# Designing a minibinder for a phage head-tail joining protein

The target is a head-tail joining protein from a phage of Bacillota, or possibly one domain of it. The site spans its N-terminal segment, neighboring strands and a short helix, where lysines and arginines surround exposed tyrosines.

Target sequence: MRYRNKLELYGSSLVENELGELSKDFGKIKDVYCEIIPSHGGVKSIGGTEVEESFTMQRIFIRKKSIKEPKIDMYFKDSLGCKYEVLDFFPNYKNNAEWEFRTRINYE

The binder is a helical minibinder of 79 residues.

Starting sequence: SFFYRLAIIRIQQTINFLRRAIENRELSDAVEERFDSAKKTIDVYAQSVDDDDLMDAFHDQTDDLSELREKFRRLRRNQ

The two are predicted to dock like this:
């Protein structure tokens, strides 16, 4: 079964007060069920110079029904409090019903 | 299995009740607590079920509940 993990989704939302004024609110949006597949990071180019960076990237696959508007400032948090910072996201071409988020665990 | 299908039906009845409460502007703490208990119930079934179709149904209910709760909180704040 693919979507066995439950993570908390955090992000920004726009909230409207009684006067119609919009403000940004950052916090927990919802829980999402997902599949998490770890993979290793790759070589990155910074300023035209290749910099080899080794890290464990966590690929998170989530149904589009669960997140309709993915954003780069989002992060996920598991039950142990580990934060998964979004590095990138895109629709999964092989499965049009889901997003793939590429994340890095923040141990702080 | 039969008891998971019954659970889906009972959870849907709770979701429908919550939807009607929002439509009627019954935006109380008791309704918010009902969102909490419904979510806990769905999570128990979603994490234990062995059937992919039933699991998808519980995940759909999780998402539906989240959308209703967001609407509930938005309406409550704007009151």
């Amino acid at each position: 079964m693919r979507y066995r993990n439950k993570l908390e989704l955090y992000g920004s939302s726009l909230v409207e007060n009684e006067l119609g004024e919009l403000s940004k609110d950052f916090g927990k949006i919802k829980d999402v069920y997902c599949e998490i597949i770890p993979s290793h990071g790759g070589v990155k180019s910074i300023g035209g110079t290749e910099v080899e960076e080794s890290f464990t990237m966590q690929r998170i696959f989530i149904r589009k029904k669960s997140i309709k508007e993915p954003k780069i400032d989002m992060y996920f948090k598991d039950s142990l409090g580990c934060k998964y910072e979004v590095l990138d996201f895109f629709p999964n071409y092989k499965n049009n019903a889901e997003w793939e988020f590429r994340t890095r665990i923040n141990y702080e | 299995s039969f008891f998971y299908r019954l659970a889906i039906i009972r959870i849907q009845q709770t979701i429908n009740f919550l939807r009607r409460a929002i439509e009627n502007r019954e935006l109380s703490d008791a309704v918010e607590e009902r969102f909490d208990s419904a979510k806990k119930t769905i999570d128990v079934y979603a994490q234990s079920v062995d059937d992919d179709d039933l699991m998808d149904a519980f995940h759909d209910q999780t998402d539906d509940l989240s959308e209703l709760r967001e609407k509930f909180r938005r309406l409550r704040r704007n009151q």

At the start, the binder's second helix lies against target K6, D31 and Y33, while its third runs from target M1 past Y3, R63 and K30 to V15. All structures here come from modelling, and all effects on binding are predicted from them rather than measured. Each trial mutates the template, meaning the best design so far, and mutations always refer to the binder.

## The third helix and the loop before it

Trial 1 combines D64E and S66E. Binder D64 has no lasting contact, while S66 rests against target K30. The variant is predicted to bind less strongly than the template. It has no reliable placement on the target, so although glutamate might seem a natural partner for K30, no such pairing can be established.

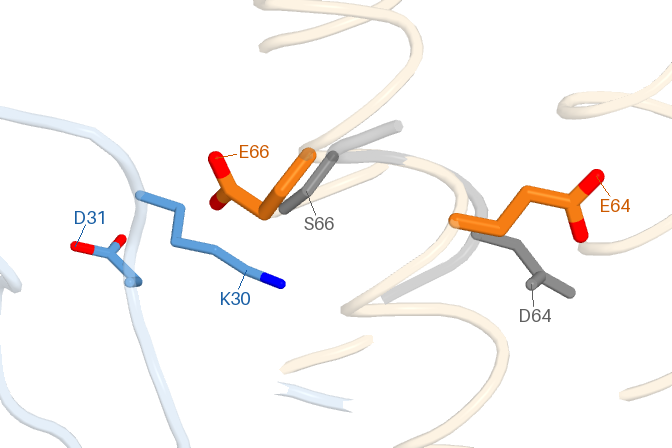
S66E and D64E near target K30 and D31, with old side chains in gray, new ones in orange and target residues in blue. The close-ups each come from a single predicted structure, whose polar contacts are dashed; the discussion ignores those that don't recur across predictions.

Trial 2 makes V49A, D52K and R77K. Binder V49 and D52 graze target M1, and R77 lies against target V15. The resulting complex is likely looser than the template's. Its geometry is uncertain, but one possible cause is the charge reversal at 52, which brings a lysine toward an already basic surface.

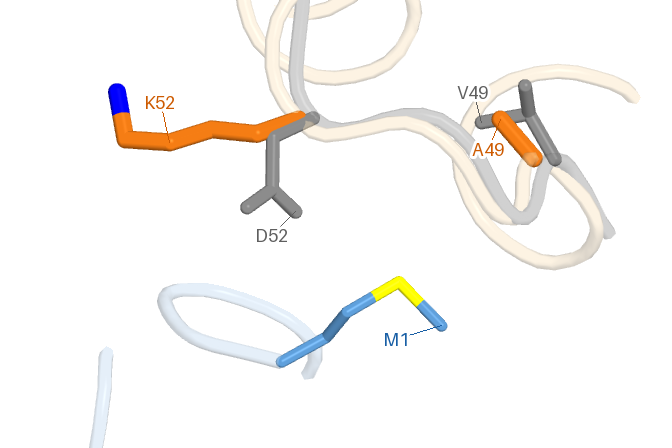
V49A and D52K beside target M1.

Trial 3 pairs R10T with H59Y. Binder R10 is clear of the interface, whereas H59 sits against target Y3 and Y33. The variant is predicted to be neither the stronger nor the weaker binder. Y59 hydrogen-bonds to the backbone of target Y3 and packs against M1, Y3 and R63, while T10 stays clear. The binder also shifts: its S66 bonds to the backbone of target D31 and its E67 pairs with K30, but the salt bridges from binder K39 to D31 and binder D43 to K6 disappear. Gains and losses may cancel, and the template stays.

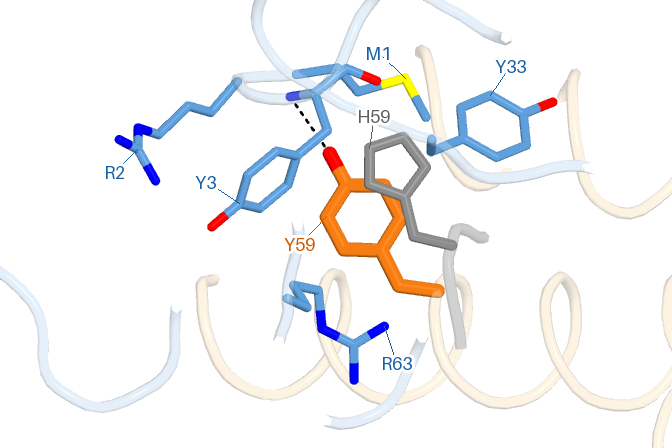
H59Y among target M1, R2, Y3, Y33 and R63.

## Across the second and third helices

Trial 4 makes K39H, H59M and D60Y. Binder K39 forms a salt bridge with target D31, H59 contacts the target tyrosines, and D60 pairs with target R63 and K65. The predicted verdict: worse. No dependable arrangement emerges. Giving up charge pairs on both helices along with a ring at 59 could explain this, though the effects cannot be separated.

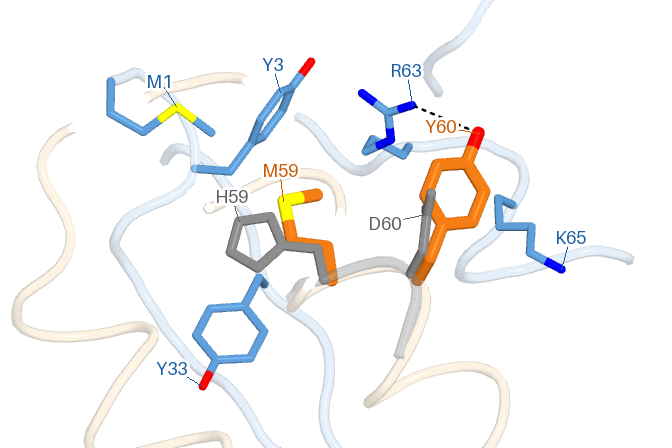
H59M and D60Y with target M1, Y3, Y33, R63 and K65.

Trial 5 tests K39R and R77H. Binder K39 pairs with target D31 close to the like-charged K6, and R77 touches target V15. The modelled association is weaker than in the template. The binder's position is unresolved. Arginine keeps the charge at 39, so its bulkier tip or the shorter, mostly neutral histidine at 77 may be responsible.

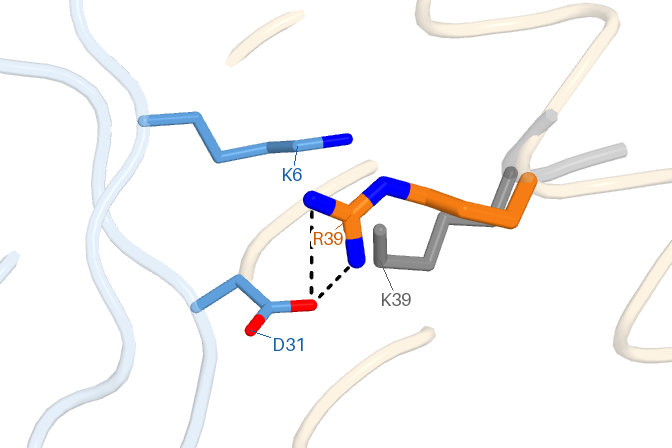
K39R near target K6 and D31.

Trial 6 introduces I8L and E32R, in the first and second helices, where neither original residue holds a contact with the target. Predicted binding is level with the template, which is retained. The new residues also stay out of the interface, probably why even a charge reversal is tolerated.

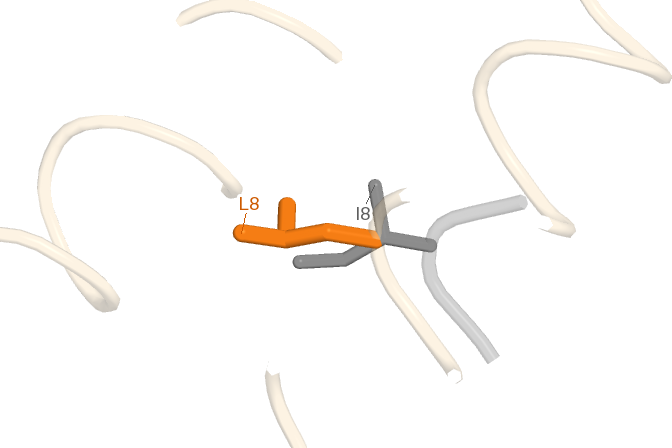
I8L, with no target residue near enough to be drawn.

Trial 7 combines K40R, D56E and H59Y. Binder K40 is off the interface, D56 just reaches target R63, and H59 lies against target Y3 and Y33. The variant is expected to bind as strongly as the template. The longer E56 forms a salt bridge with R63, and Y59 bonds to the Y3 backbone while packing against Y3, Y33 and R63. R40 remains unengaged. The contacts do not explain why binding is predicted to stay level, and the template is unchanged.

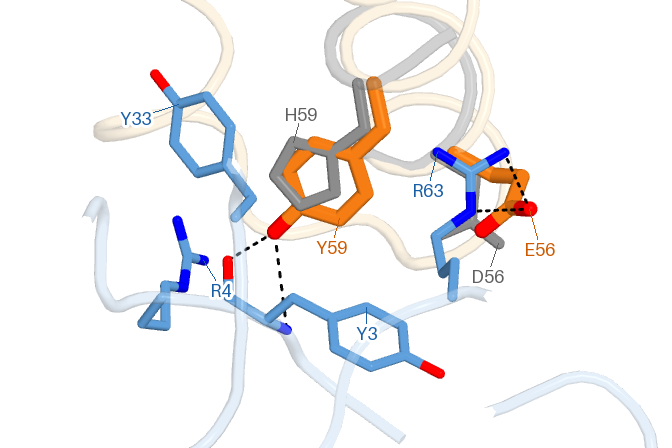
H59Y and D56E with target Y3, R4, Y33 and R63.

## The binder's acidic residues

Trial 8 makes D52Y, D60Y and N78T. Binder D52 brushes target M1, D60 pairs with target R63 and K65, and N78 skims target E16 and N17. This complex is likely less tight than the template's. The model cannot settle on a binding mode. As in trial 4, tyrosine at 60 removes a carboxylate facing basic residues, a plausible shared cause.

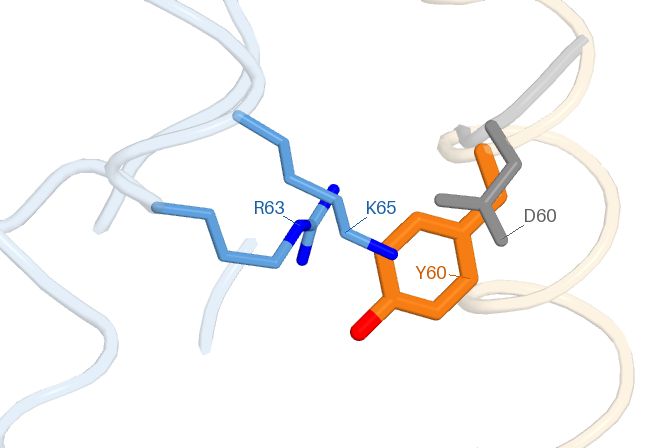
D60Y facing target R63 and K65.

Trial 9 tests V49K and D52N, both at positions lightly touching target M1. Of variant and template, the variant is the weaker predicted binder. Its contacts cannot be read reliably. Both mutations make the binder more positive near the target's basic N-terminus, so, as in trial 2, electrostatics may be to blame.

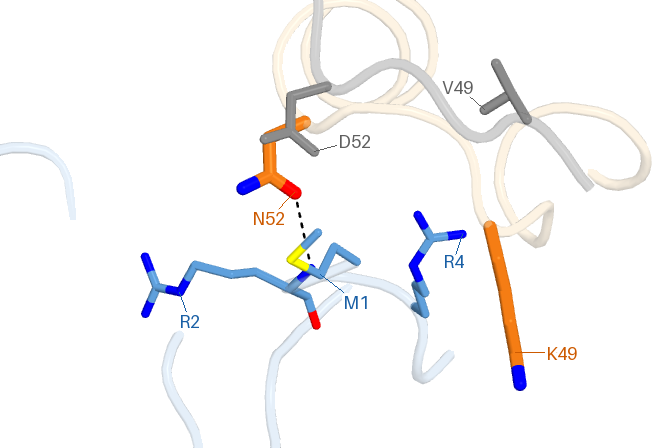
D52N and V49K near target M1, R2 and R4.

Trial 10 brings D43N, D51S and R77Q. Binder D43 forms a salt bridge with target K6 and a hydrogen bond with Y33, despite lying near the acidic D31. Binder D51 grazes target M1, and R77 meets V15. The computed call is that this is worse. No trustworthy complex results. Asparagine preserves the size of D43 but cannot form its salt bridge, which may matter, although all three mutations remove a charge.

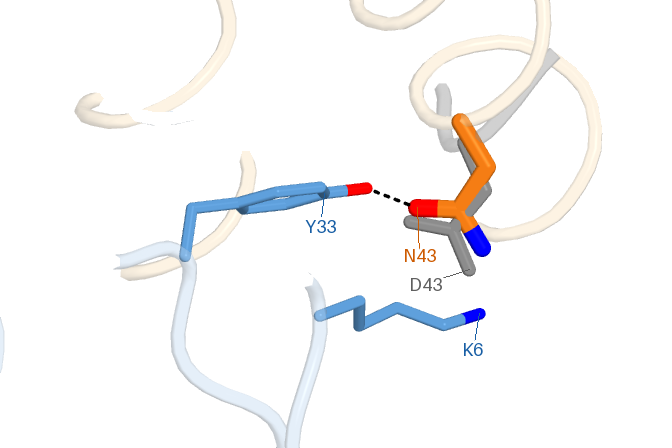
D43N beside target K6 and Y33.

Trial 11 pairs D60E with S66I. Binder D60 bridges target R63 and K65, and binder S66 touches target K30. The grip on the target is predicted to be weaker than the template's. Placement is again uncertain. The charge at 60 survives, so its longer reach may be unsuitable, or isoleucine may crowd position 66, as glutamate may have in trial 1.

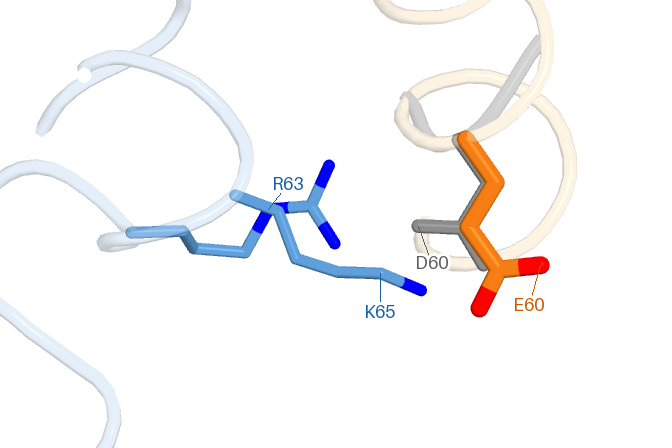
D60E near target R63 and K65, with the variant laid onto the template's pose.

## Along the target strand from I29 to Y33

Trial 12 makes T62N and S66G. Binder T62 packs against target Y33, and binder S66 against K30. Predicted binding goes up relative to the template. N62 keeps the Y33 contact and adds a hydrogen bond to the backbone of target D31, while G66 loses the K30 contact. The amide seems suited to the strand's exposed backbone, and glycine may make room, but neither is tested alone. Both mutations enter the template.

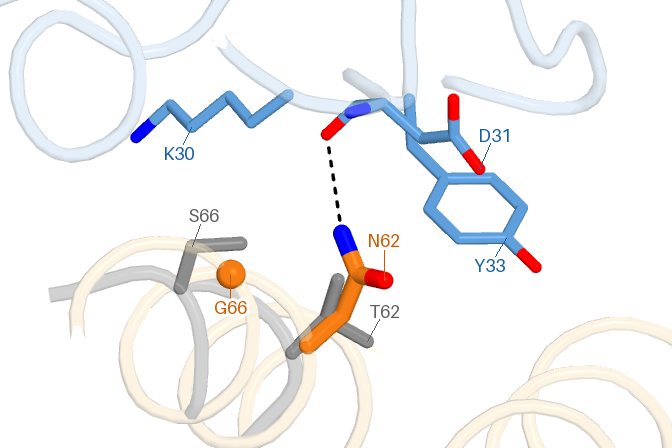
T62N and S66G along target K30, D31 and Y33.

Trial 13 combines H59Y and E70Y. Binder H59 packs against target Y3 and Y33, and its backbone now bonds to R63. Binder E70 only brushes target K28 and I29. The variant is predicted to bind much more strongly than the template. Y59 keeps the histidine's contacts, adds packing against R63 and bonds to the Y3 backbone. Y70 packs on target I29 and hydrogen-bonds to S13. Each tyrosine thus offers both a ring and a hydroxyl. Since H59Y appeared in two neutral trials, the gain may come from Y70 or depend on the altered template. Both are carried forward.

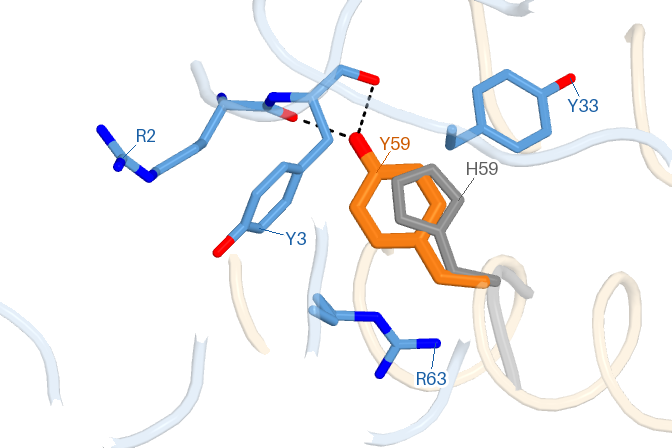
H59Y among target R2, Y3, Y33 and R63.

## The ends of the interface

Trial 14 tests F3Y and R77K. Binder F3 lies away from the target, and R77 now forms a salt bridge with target D25. The complex is likely no tighter or looser than the template's. Binder Y3 stays clear, K77 keeps the bridge, and binder R74 gains packing on target V15 and its own bridge to D25. Either basic residue appears adequate at 77 in this setting. The template stands.

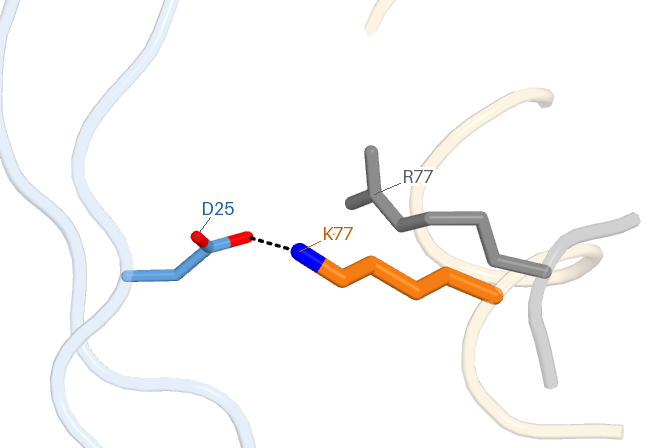
R77K opposite target D25.

Trial 15 makes M55F and Y70G. Binder M55 rests on target M1, while Y70 engages target S13 and I29. The variant comes out as by far the weaker predicted binder. It lacks a credible docking position. Glycine removes the ring and hydroxyl at 70 and can destabilize a helix, but the rigid phenylalanine at 55 may also fit poorly.

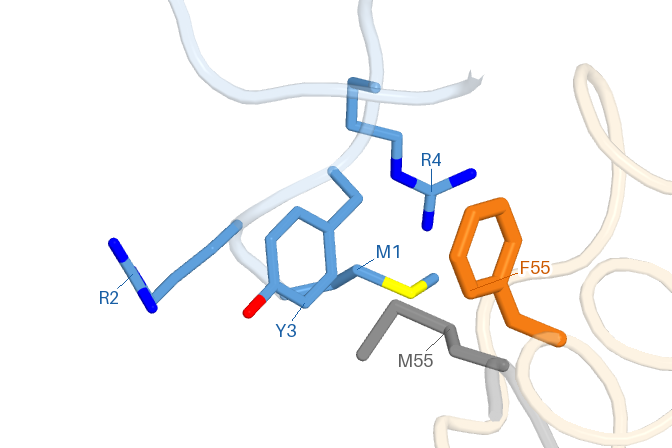
M55F near target M1, R2, Y3 and R4.

Trial 16 combines D43M and M55W. Binder D43 packs and pairs with target K6 and bonds to Y33, and M55 touches target M1. The prediction here: far worse. The interface cannot be defined with confidence. Methionine cannot replace the polar interactions of D43, echoing trial 10, and tryptophan may crowd position 55, echoing trial 15.

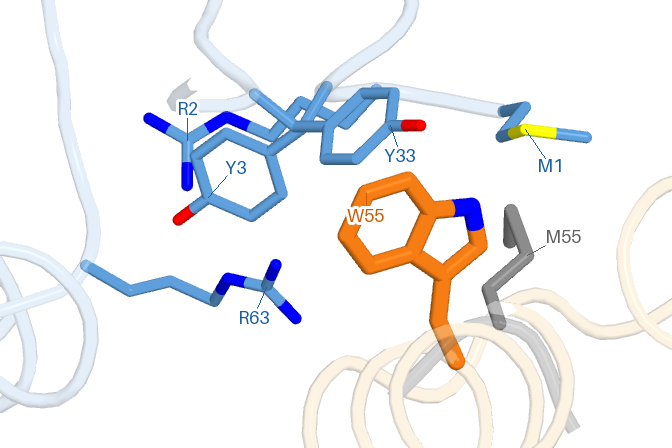
M55W with target M1, R2, Y3, Y33 and R63.

## Around target K30 and Y33

Trial 17 introduces F3Y, K40R and E67D. None of the original residues has a persistent target contact. The computed association is stronger than in the template. Binder Y3 and R40 remain outside the interface, while D67 forms a salt bridge with target K30. The shorter side chain may hold its carboxylate in a better place. F3Y and K40R each appeared in a neutral trial, which points toward E67D without isolating it. All three join the template.

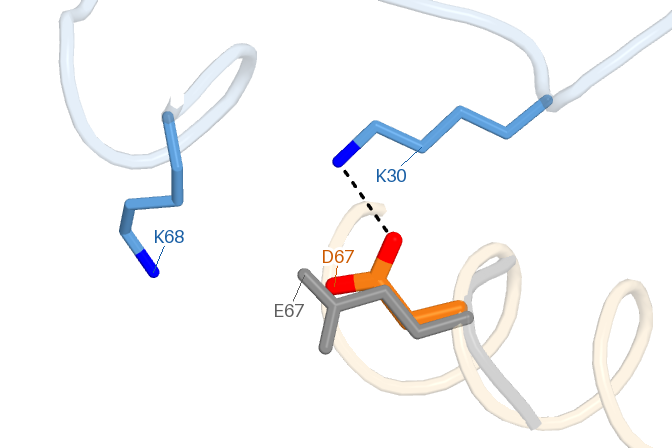
E67D near target K30 and K68.

Trial 18 makes Y59W and N62R. Binder Y59 bonds to the backbone of target Y3 and packs against Y3, Y33 and R63, while N62 bonds to the D31 backbone and touches Y33. Predicted binding drops sharply from the template. No convincing fit is found. Tryptophan is larger and lacks the hydroxyl, and arginine puts a long, positive side chain in place of a compact amide. Either could disrupt the center of the interface.

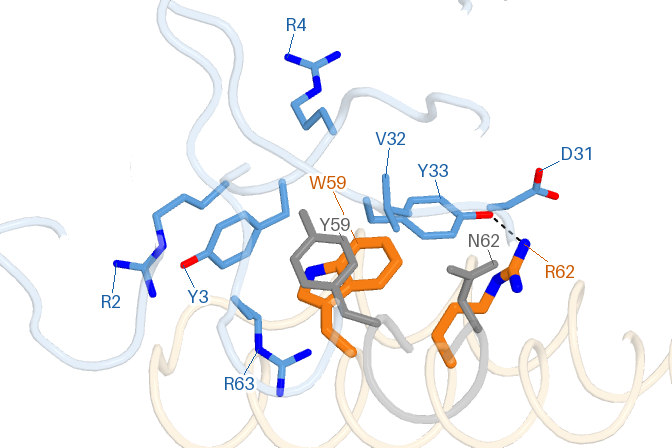
Y59W and N62R with target R2, Y3, R4, D31, V32, Y33 and R63.

## The whole interface

The best design comes from trial 17 and carries F3Y, K40R, H59Y, T62N, S66G, E67D and E70Y. It has a confidently modelled interface and is predicted to bind far better than the starting design.

Final sequence: SFYYRLAIIRIQQTINFLRRAIENRELSDAVEERFDSAKRTIDVYAQSVDDDDLMDAFYDQNDDLGDLRYKFRRLRRNQ

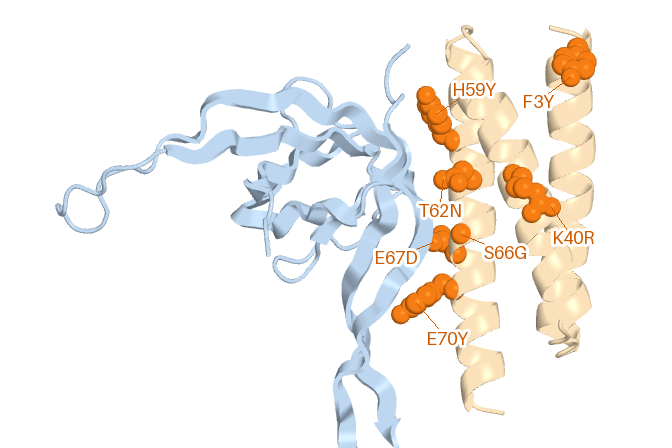
The final complex, with the target in pale blue, the binder in pale orange and side chains that differ from the start as orange spheres.

The predictions favor a binder that meets this target's basic residues with aspartates: D43 for target K6, D60 for R63 and K65, D63 for K30 and R63, and D67 for K30. Binder D63, never varied, also bonds to target S66. Positive charges belong opposite the target's acids, with lysine at 39 for D31 and arginine or lysine at 77 for D25.

Among these charge pairs, the models favor side chains that both pack and hydrogen-bond: tyrosine at 59 against target Y3, Y33 and R63, asparagine at 62 along the D31 backbone, and tyrosine at 70 against I29 and S13. Binder A46 adds packing on Y33, and both A46 and V49 bond through their backbones to target R4. Position 66 seems best kept small.

The predictions argue against removing the acids at 43 and 60, adding positive charge around 49 and 52, placing aromatic bulk at 55, enlarging 59 and 62 further, or stripping the side chain from 70. Every trial changes several residues together, so these preferences for individual positions remain inferences.